Q: The target is YwgB, a putative bacterial HTH-type transcriptional regulator: MQMKTGVEQSVYAMLLLTFLPEKGLLPGEFISQQLGASPTYFQKLLRKLVSSDLLLSVPGVKGGFRLNQPSDRIRIFDVYEAIEGKQSLYASSGVFEDLMGIKEQNVRLLSNLMTEAEDAWQSTLKRETIGSLRQEIDRNCPPDHLTTLKTLIEQQMIRN

The starting design is an 88-residue minibinder: GMTPEERRADRELAAQLEVVFERYFRDDDRARRRGDKAGIRRAWNAMFHRFMRHFAAYRRRVGRRATDDEYDELEAVYVRVKARAEAQ

Predicted structure:
């Protein structure tokens, strides 16, 4: 399984938004620049995140983006699903089960093993939130880097 | 599938964006060579706004939101222009 660049960039964009005060907004061009994402790819990510109610988009010259839910309620799995859609890692053909005459679902075959693996990695992503990642940043990031980032965000944000 | 009118609009948008991205990489390179941090930000902002203007016009012309495939095609334009700029 490989997490696509879009999920990573979306998580980092949302982490930037955790630094906003209540009702603060970040301009889209600022977020895009920090991520190093092309404007085309960035618009694709934003559309998906807004459509999934993870981000709020405020239009206009004093517009921008903020989180649409508390950061502790946004699971990393929610971001993955918004970007990649609902997809199964493995889809069995059923051919081997038919060949062997296996009809009981408790028989441990490749499809069952792949389901167990999928559940395990999804459970990991469901345990972590944007808020829990922000807490890791607060605990482990050098204070000078945090202060620099907070200052930059304060200079660029739109107070509404 | 796109209609013939949508294909024409898509080709026109791609051509417009090629020019937008070429100008951006030129302006960005010039600002970086001069150590002009404000110029780097201005180049990005100008490119972003030009992109958004053309993209909005495209959306109005086709009367719908862009598809994932359309975003991927426009991203290919960006990647291609970036590669050319980085080669020189």
């Amino acid at each position: 399984m490989q997490m696509k660049t879009g999920v990573e960039q979306s998580v980092y964009a949302m982490l930037l938004l955790t630094f906003l005060p209540e009702k603060g907004l970040l301009p889209g061009e600022f977020i895009s620049q920090q991520l190093g994402a092309s404007p085309t790819y960035f618009q694709k990510l934003l559309r998906k995140l807004v459509s999934s109610d993870l981000l709020l988009s405020v239009p206009g010259v004093k517009g921008g983006f903020r989180l649409n839910q508390p950061s502790d309620r946004i699971r990393i799995f929610d971001v993955y699903e918004a970007i990649e859609g609902k997809q199964s890692l493995y889809a069995s053909s059923g051919v081997f089960e038919d060949l062997m005459g296996i009809k009981e679902q408790n028989v441990r075959l490749l499809s069952n093993l792949m389901t167990e693996a999928e559940d395990a990695w999804q459970s990991t992503l469901k345990r972590e939130t944007i808020g829990s990642l922000r807490q890791e940043i607060d605990r482990n990031c050098p204070p000078d880097h945090l202060t620099t980032l907070k200052t930059l965000i304060e200079q660029q944000m739109i107070r509404n | 599938g796109m209609t013939p009118e949508e294909r024409r609009a898509d080709r026109e948008l791609a051509a417009q964006l090629e020019v937008v991205f070429e100008r951006y990489f030129r302006d960005d390179d010039r600002a970086r060579r001069r150590g002009d941090k404000a110029g780097i930000r201005r180049a990005w902002n100008a490119m972003f706004h030009r992109f958004m203007r053309h993209f909005a016009a495209y959306r109005r012309r086709v009367g719908r939101r862009a598809t994932d495939d359309e975003y991927d095609e426009l991203e290919a334009v960006y990647v291609r222009v970036k590669a050319r700029a980085e080669a020189q």

Where do they meet?

A: Mainly along binder helices 2 and 3. Helix 2 lies against target E29, S32, Q33, P39, T40 and Q43, while helix 3 runs from target S38 to a basic patch of K44, R47 and K48. All structures and effects on binding here are computational predictions, not measurements.

Q: How does F48K look for binding?

A: Very poor; predicted binding deteriorates sharply. Binder F48, on helix 2, rests against target E29 and P39, and with lysine there the complex cannot be placed reliably. A flexible, charged chain is probably a poor substitute for a flat ring.

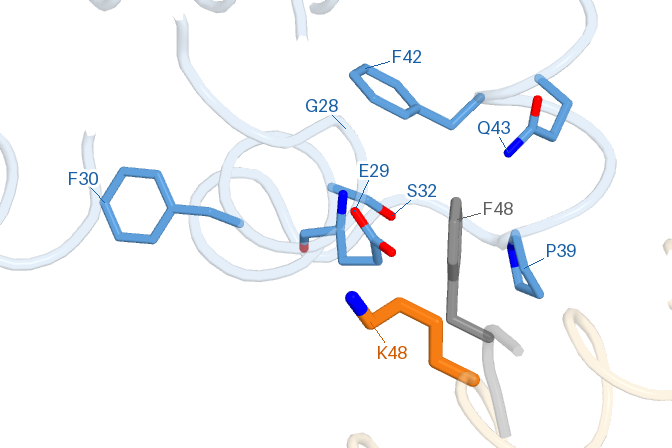
Binder edit F48K near target E29, P39 and F42, with the old side chain gray, the new one orange and target residues blue. Throughout, dashed lines are the polar contacts of just the one model drawn; the text follows the consensus of the predictions, so the two can differ.

Q: Would W44N help or hurt the interaction?

A: Neither, really, in the prediction. Binder W44, on helix 2, hydrogen-bonds to the backbone of target E29 and touches S32 and Q33. Asparagine keeps all but the S32 contact, suggesting that the bond matters more than bulk. The start remains the running best.

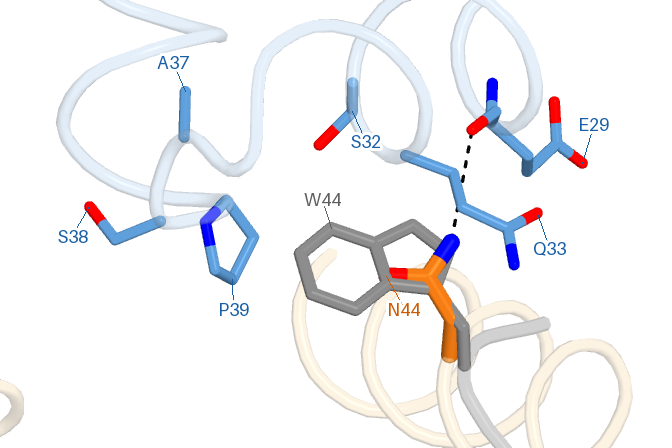
Binder edit W44N beside target E29, S32 and Q33.

Q: Are F51I, R65K and E75G together worth it?

A: Probably not; binding is predicted to fall. Binder F51 on helix 2 covers target P39, T40 and Q43, loop residue R65 sits near the like-charged target R47, and E75 on helix 3 hydrogen-bonds to target S38. The variant's placement is uncertain, and no single edit can be blamed.

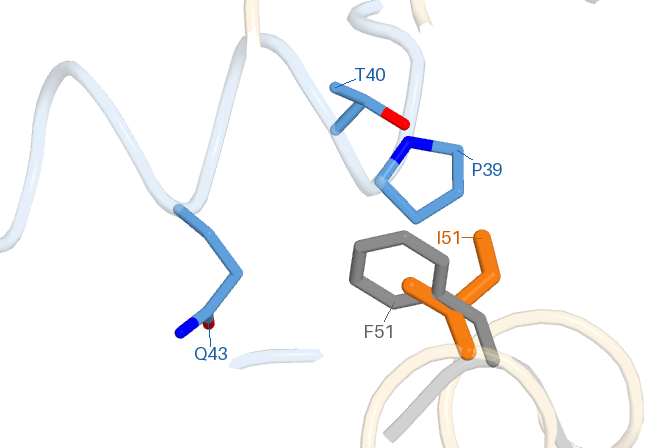
F51I near target P39, T40 and Q43, with the variant laid onto the earlier pose.

Q: Does the F21G, F48I and E75F variant lose affinity?

A: Yes, a large loss is predicted. Binder F21, on helix 1, and F48 both lose rings that touched target P39, and position 75 can no longer hydrogen-bond to target S38. Any of these could contribute, and no dependable arrangement emerges.

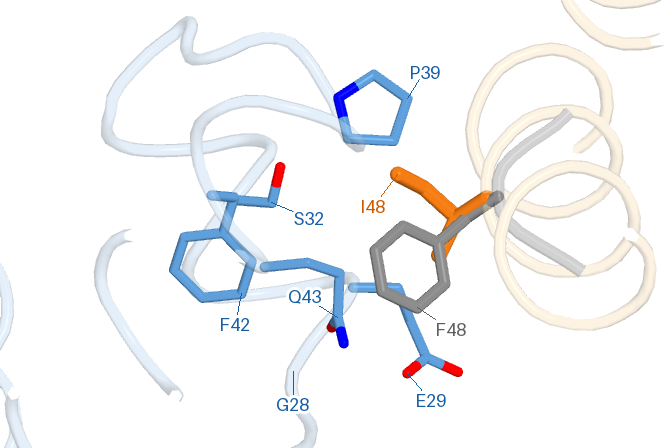
F48I near target E29, P39 and F42, overlaid on the earlier pose.

Q: Suppose someone swaps in F48M, Y71R and D72H. Is that an upgrade?

A: No, a steep predicted downgrade, with no trustworthy pose. On binder helix 3, Y71 lies along target Q43, K44 and R47, and D72 forms a salt bridge with that lysine. Adding positive charge and removing an acid plausibly suits this basic patch badly, though the ring at binder position 48 goes too.

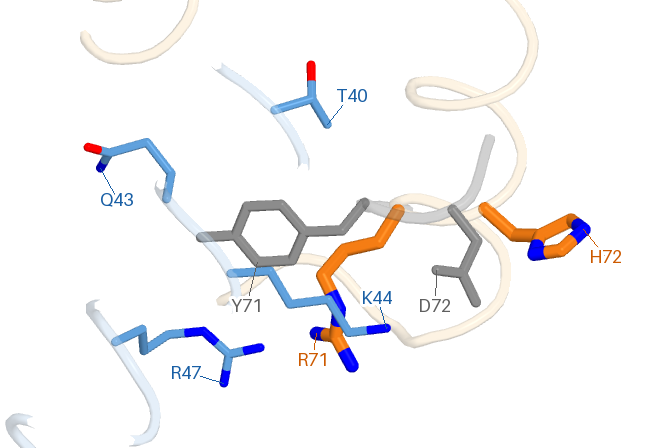
Y71R and D72H near target Q43, K44 and R47, overlaid on the earlier pose.

Q: Does combining W44T, F48D and Y78N improve binding?

A: No, it makes modelled binding far worse and leaves the docking unresolved. Three binder aromatics become small polar residues, including Y78 on helix 3, which leaned on target S38 and P39. The aspartate might also repel target E29, but the effects cannot be separated.

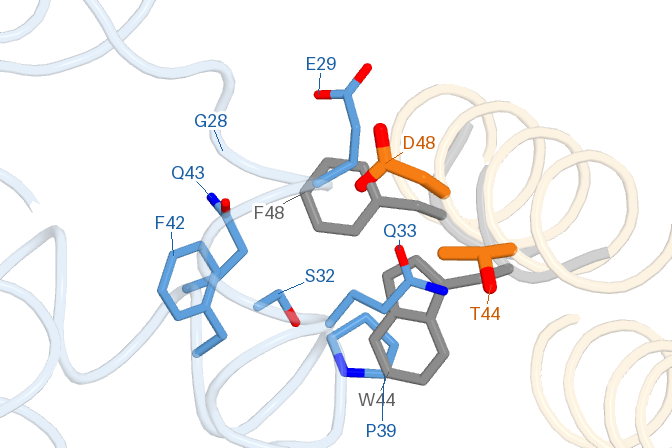
F48D and W44T near target E29, Q33 and P39, overlaid on the earlier pose.

Q: How do W44H, F48Q and H49R look together?

A: Poor; computed binding deteriorates. Binder H44 touches target E29 and Q33 without the backbone hydrogen bond, and Q48 keeps target E29 but loses P39. Binder H49, on helix 2, also hydrogen-bonded to E29, whereas arginine finds no stable partner. The cost may be shared.

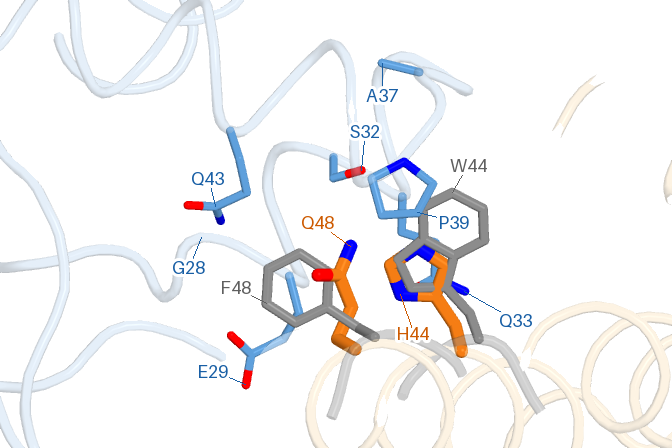
F48Q and W44H beside target E29, Q33 and P39.

Q: Would F48R alone help or hurt?

A: Hurt, by prediction. The arginine hydrogen-bonds to target Q43 instead of covering E29 and P39. Binder F21 and F51 also leave P39, and H49 loses its bond to E29. New contacts, including binder R41 with target P27 and Q156, apparently do not compensate.

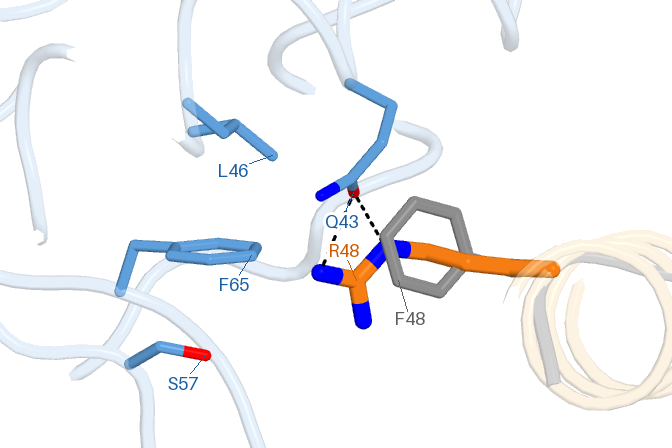
F48R near target Q43, L46, S57 and F65, with the old binder laid onto the new pose.

Q: I'm thinking about F51E. Worth it?

A: Probably not; weaker binding is expected. The ring covered target P39, T40 and Q43, and this candidate has no reliable placement. Burying a charge against that uncharged surface is likely costly.

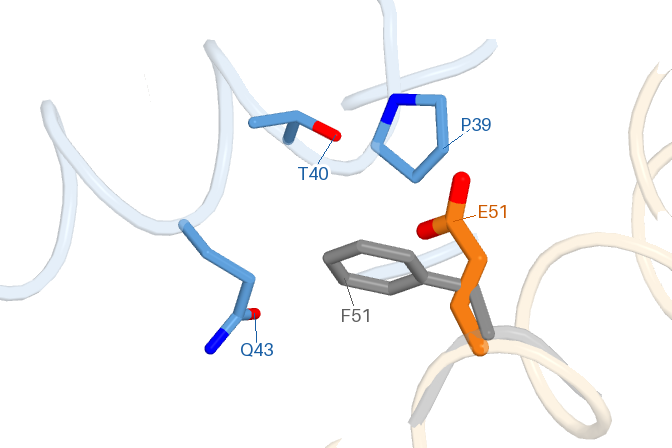
F51E near target P39, T40 and Q43, overlaid on the earlier pose.

Q: Does the E75L candidate lose affinity?

A: Yes, predicted affinity drops steeply. Leucine cannot make glutamate's hydrogen bond to target S38, and the pose becomes uncertain. This spot seems to need a polar partner.

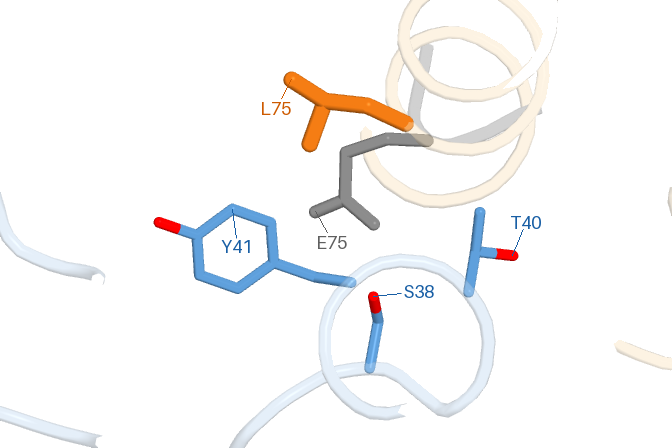
E75L near target S38, T40 and Y41, overlaid on the earlier pose.

Q: Would swapping in W44L be an upgrade?

A: No, a major downgrade in the prediction, with no clear docking. Tryptophan and asparagine can both donate a hydrogen bond to the backbone of target E29, and leucine's side chain cannot. That may be why a small polar residue is tolerated here while this greasy one is not.

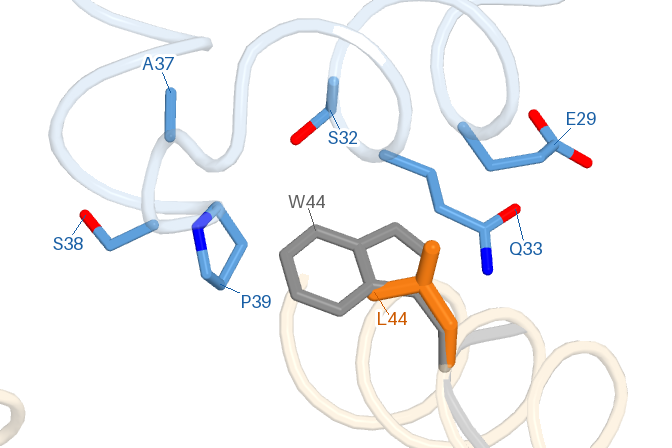
W44L near target E29, S32 and Q33, overlaid on the earlier pose.

Q: Does M47E improve binding?

A: No, it makes predicted binding worse. Binder M47, on helix 2, rests on target P39. With glutamate the binder sits differently, and the new side chain hydrogen-bonds to target Q43 and pairs with target R47. Those polar links apparently do not repay losing the original fit.

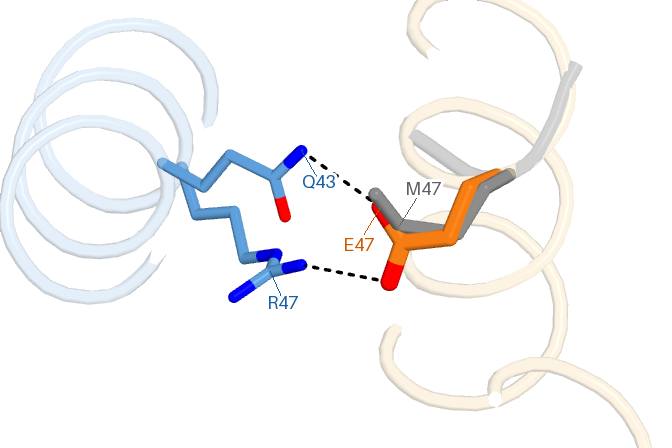
M47E near target Q43 and R47, with the old binder laid onto the new pose.

Q: How does F21M look?

A: Poor; binding is expected to weaken. Binder F21 touches target P39, and a flexible methionine may support that contact less well. The candidate's pose is too uncertain to confirm this.

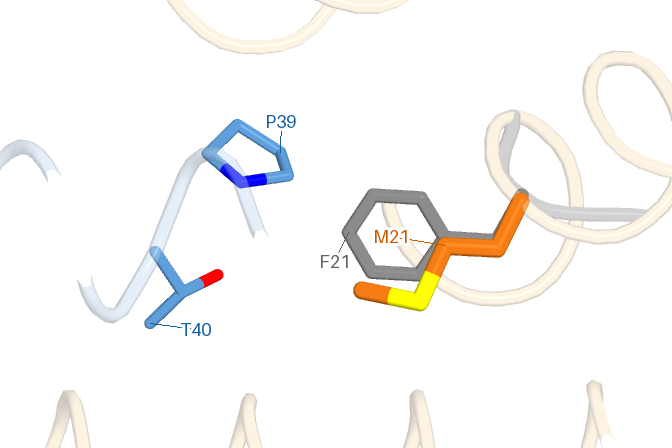
F21M near target P39 and T40, overlaid on the earlier pose.

Q: Would F48W help or hurt?

A: Help, with a large predicted gain. Tryptophan keeps target E29 and P39 and also reaches G28, S32 and F42. The broader ring seems to fill this space more fully, outweighing the contacts that binder F21 and Y78 lose with P39. This candidate becomes the running best.

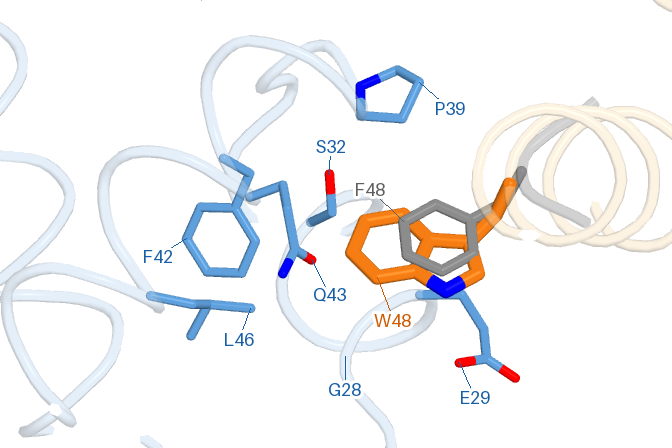
F48W among target G28, E29, S32, P39 and F42.

Q: Is Y71Q worth adding to that?

A: Probably not; binding is predicted to fall sharply. Glutamine hydrogen-bonds to target Q43 and still touches K44, but loses the ring's contact with R47. Farther off, binder W44 loses its bond to the target E29 backbone. The tyrosine may help seat the whole interface, and it stays.

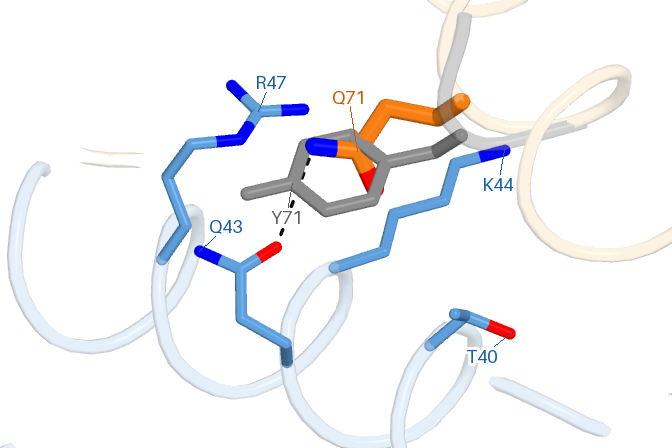
Y71Q beside target Q43, K44 and R47.

Q: Does the running best lose affinity with R59E?

A: No, it gains predicted affinity. Binder R59, on helix 2, sat close to the equally positive target R47. Glutamate turns that likely repulsion into a salt bridge, and binder F21 and Y78 regain target P39. R59E joins F48W in the running best.

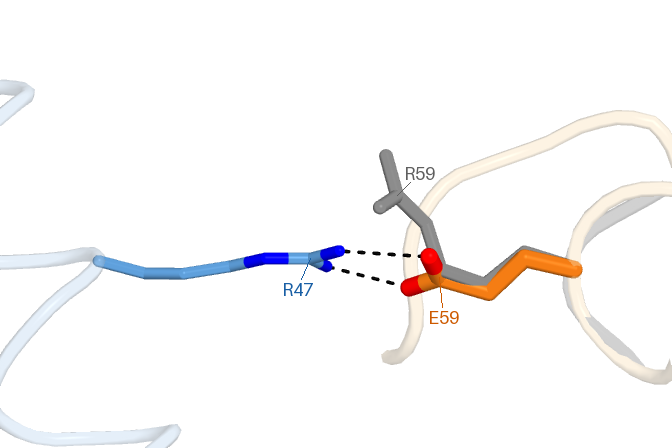
R59E beside target R47.

Q: Suppose someone adds F51T, F55M and A66L. An upgrade?

A: Yes, a computed upgrade. Binder T51 keeps only target P39, while M55 on helix 2 settles against target Q43, which phenylalanine merely grazed. Loop residue L66, like the alanine before it, hardly reaches target R47. Binder W48, M52 and E75 gain target L46, P39 and Y41 respectively, although F21 and Y78 lose contacts. The helices may nestle differently, but no edit can be credited alone. All three carry forward.

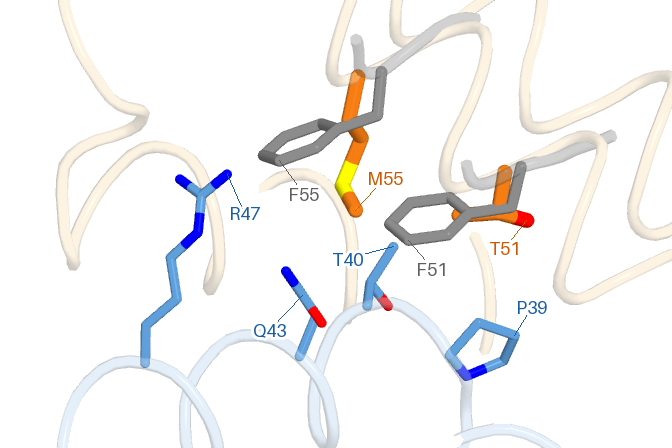
F51T and F55M beside target P39, T40, Q43 and R47.

Q: Does Y71W improve binding from there?

A: No, predicted binding worsens. In the running best, binder Y71 lies against target Q43 and K44 and hydrogen-bonds to R47. Tryptophan touches these and T40 but lacks that bond, and binder T51 and M52 come off target P39. The extra bulk may disturb the neighbouring fit.

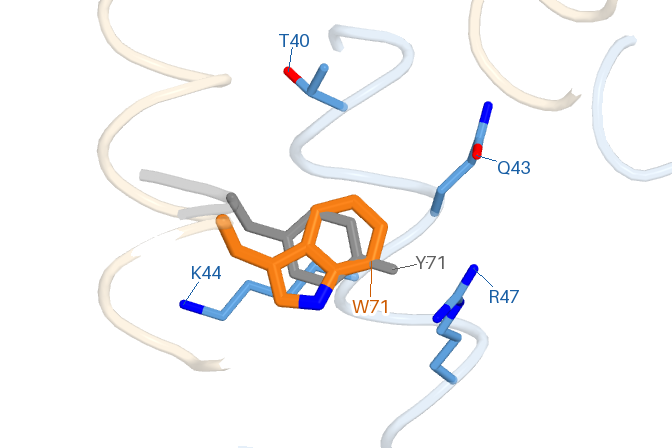
Y71W beside target T40, Q43, K44 and R47.

Q: Which design comes out best overall?

A: The one carrying F48W, F51T, F55M, R59E and A66L: GMTPEERRADRELAAQLEVVFERYFRDDDRARRRGDKAGIRRAWNAMWHRTMRHMAAYERRVGRRLTDDEYDELEAVYVRVKARAEAQ

It is predicted to bind far better than the start, with a confidently modelled interface.

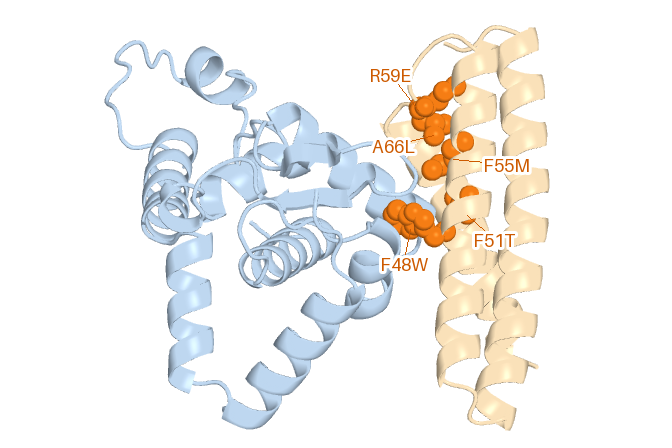
The final complex, with the target pale blue, the binder pale orange and side chains that differ from the start as orange spheres.

Q: So what does this target want from a binder?

A: The predictions favor a broad aromatic at binder position 48, where tryptophan spans target G28, E29, S32, P39, F42 and L46. Around it they favor uncharged side chains, with binder M47, T51, M52 and M55 covering target P39 and Q43. They also favor hydrogen-bond donors at binder 44 and 49 for target E29, and glutamate at 75 for target S38 and T40.

At the basic patch, the preferred arrangement pairs binder E59, D68 and D72 with target R47, K48 and K44 respectively, with tyrosine at binder 71 ahead of glutamine or tryptophan. The predictions argue against acids at binder 47 or 51, basic residues at 48 or 59, and leucine at 44 or 75. They also favor keeping binder F21, although the final contacts do not explain why.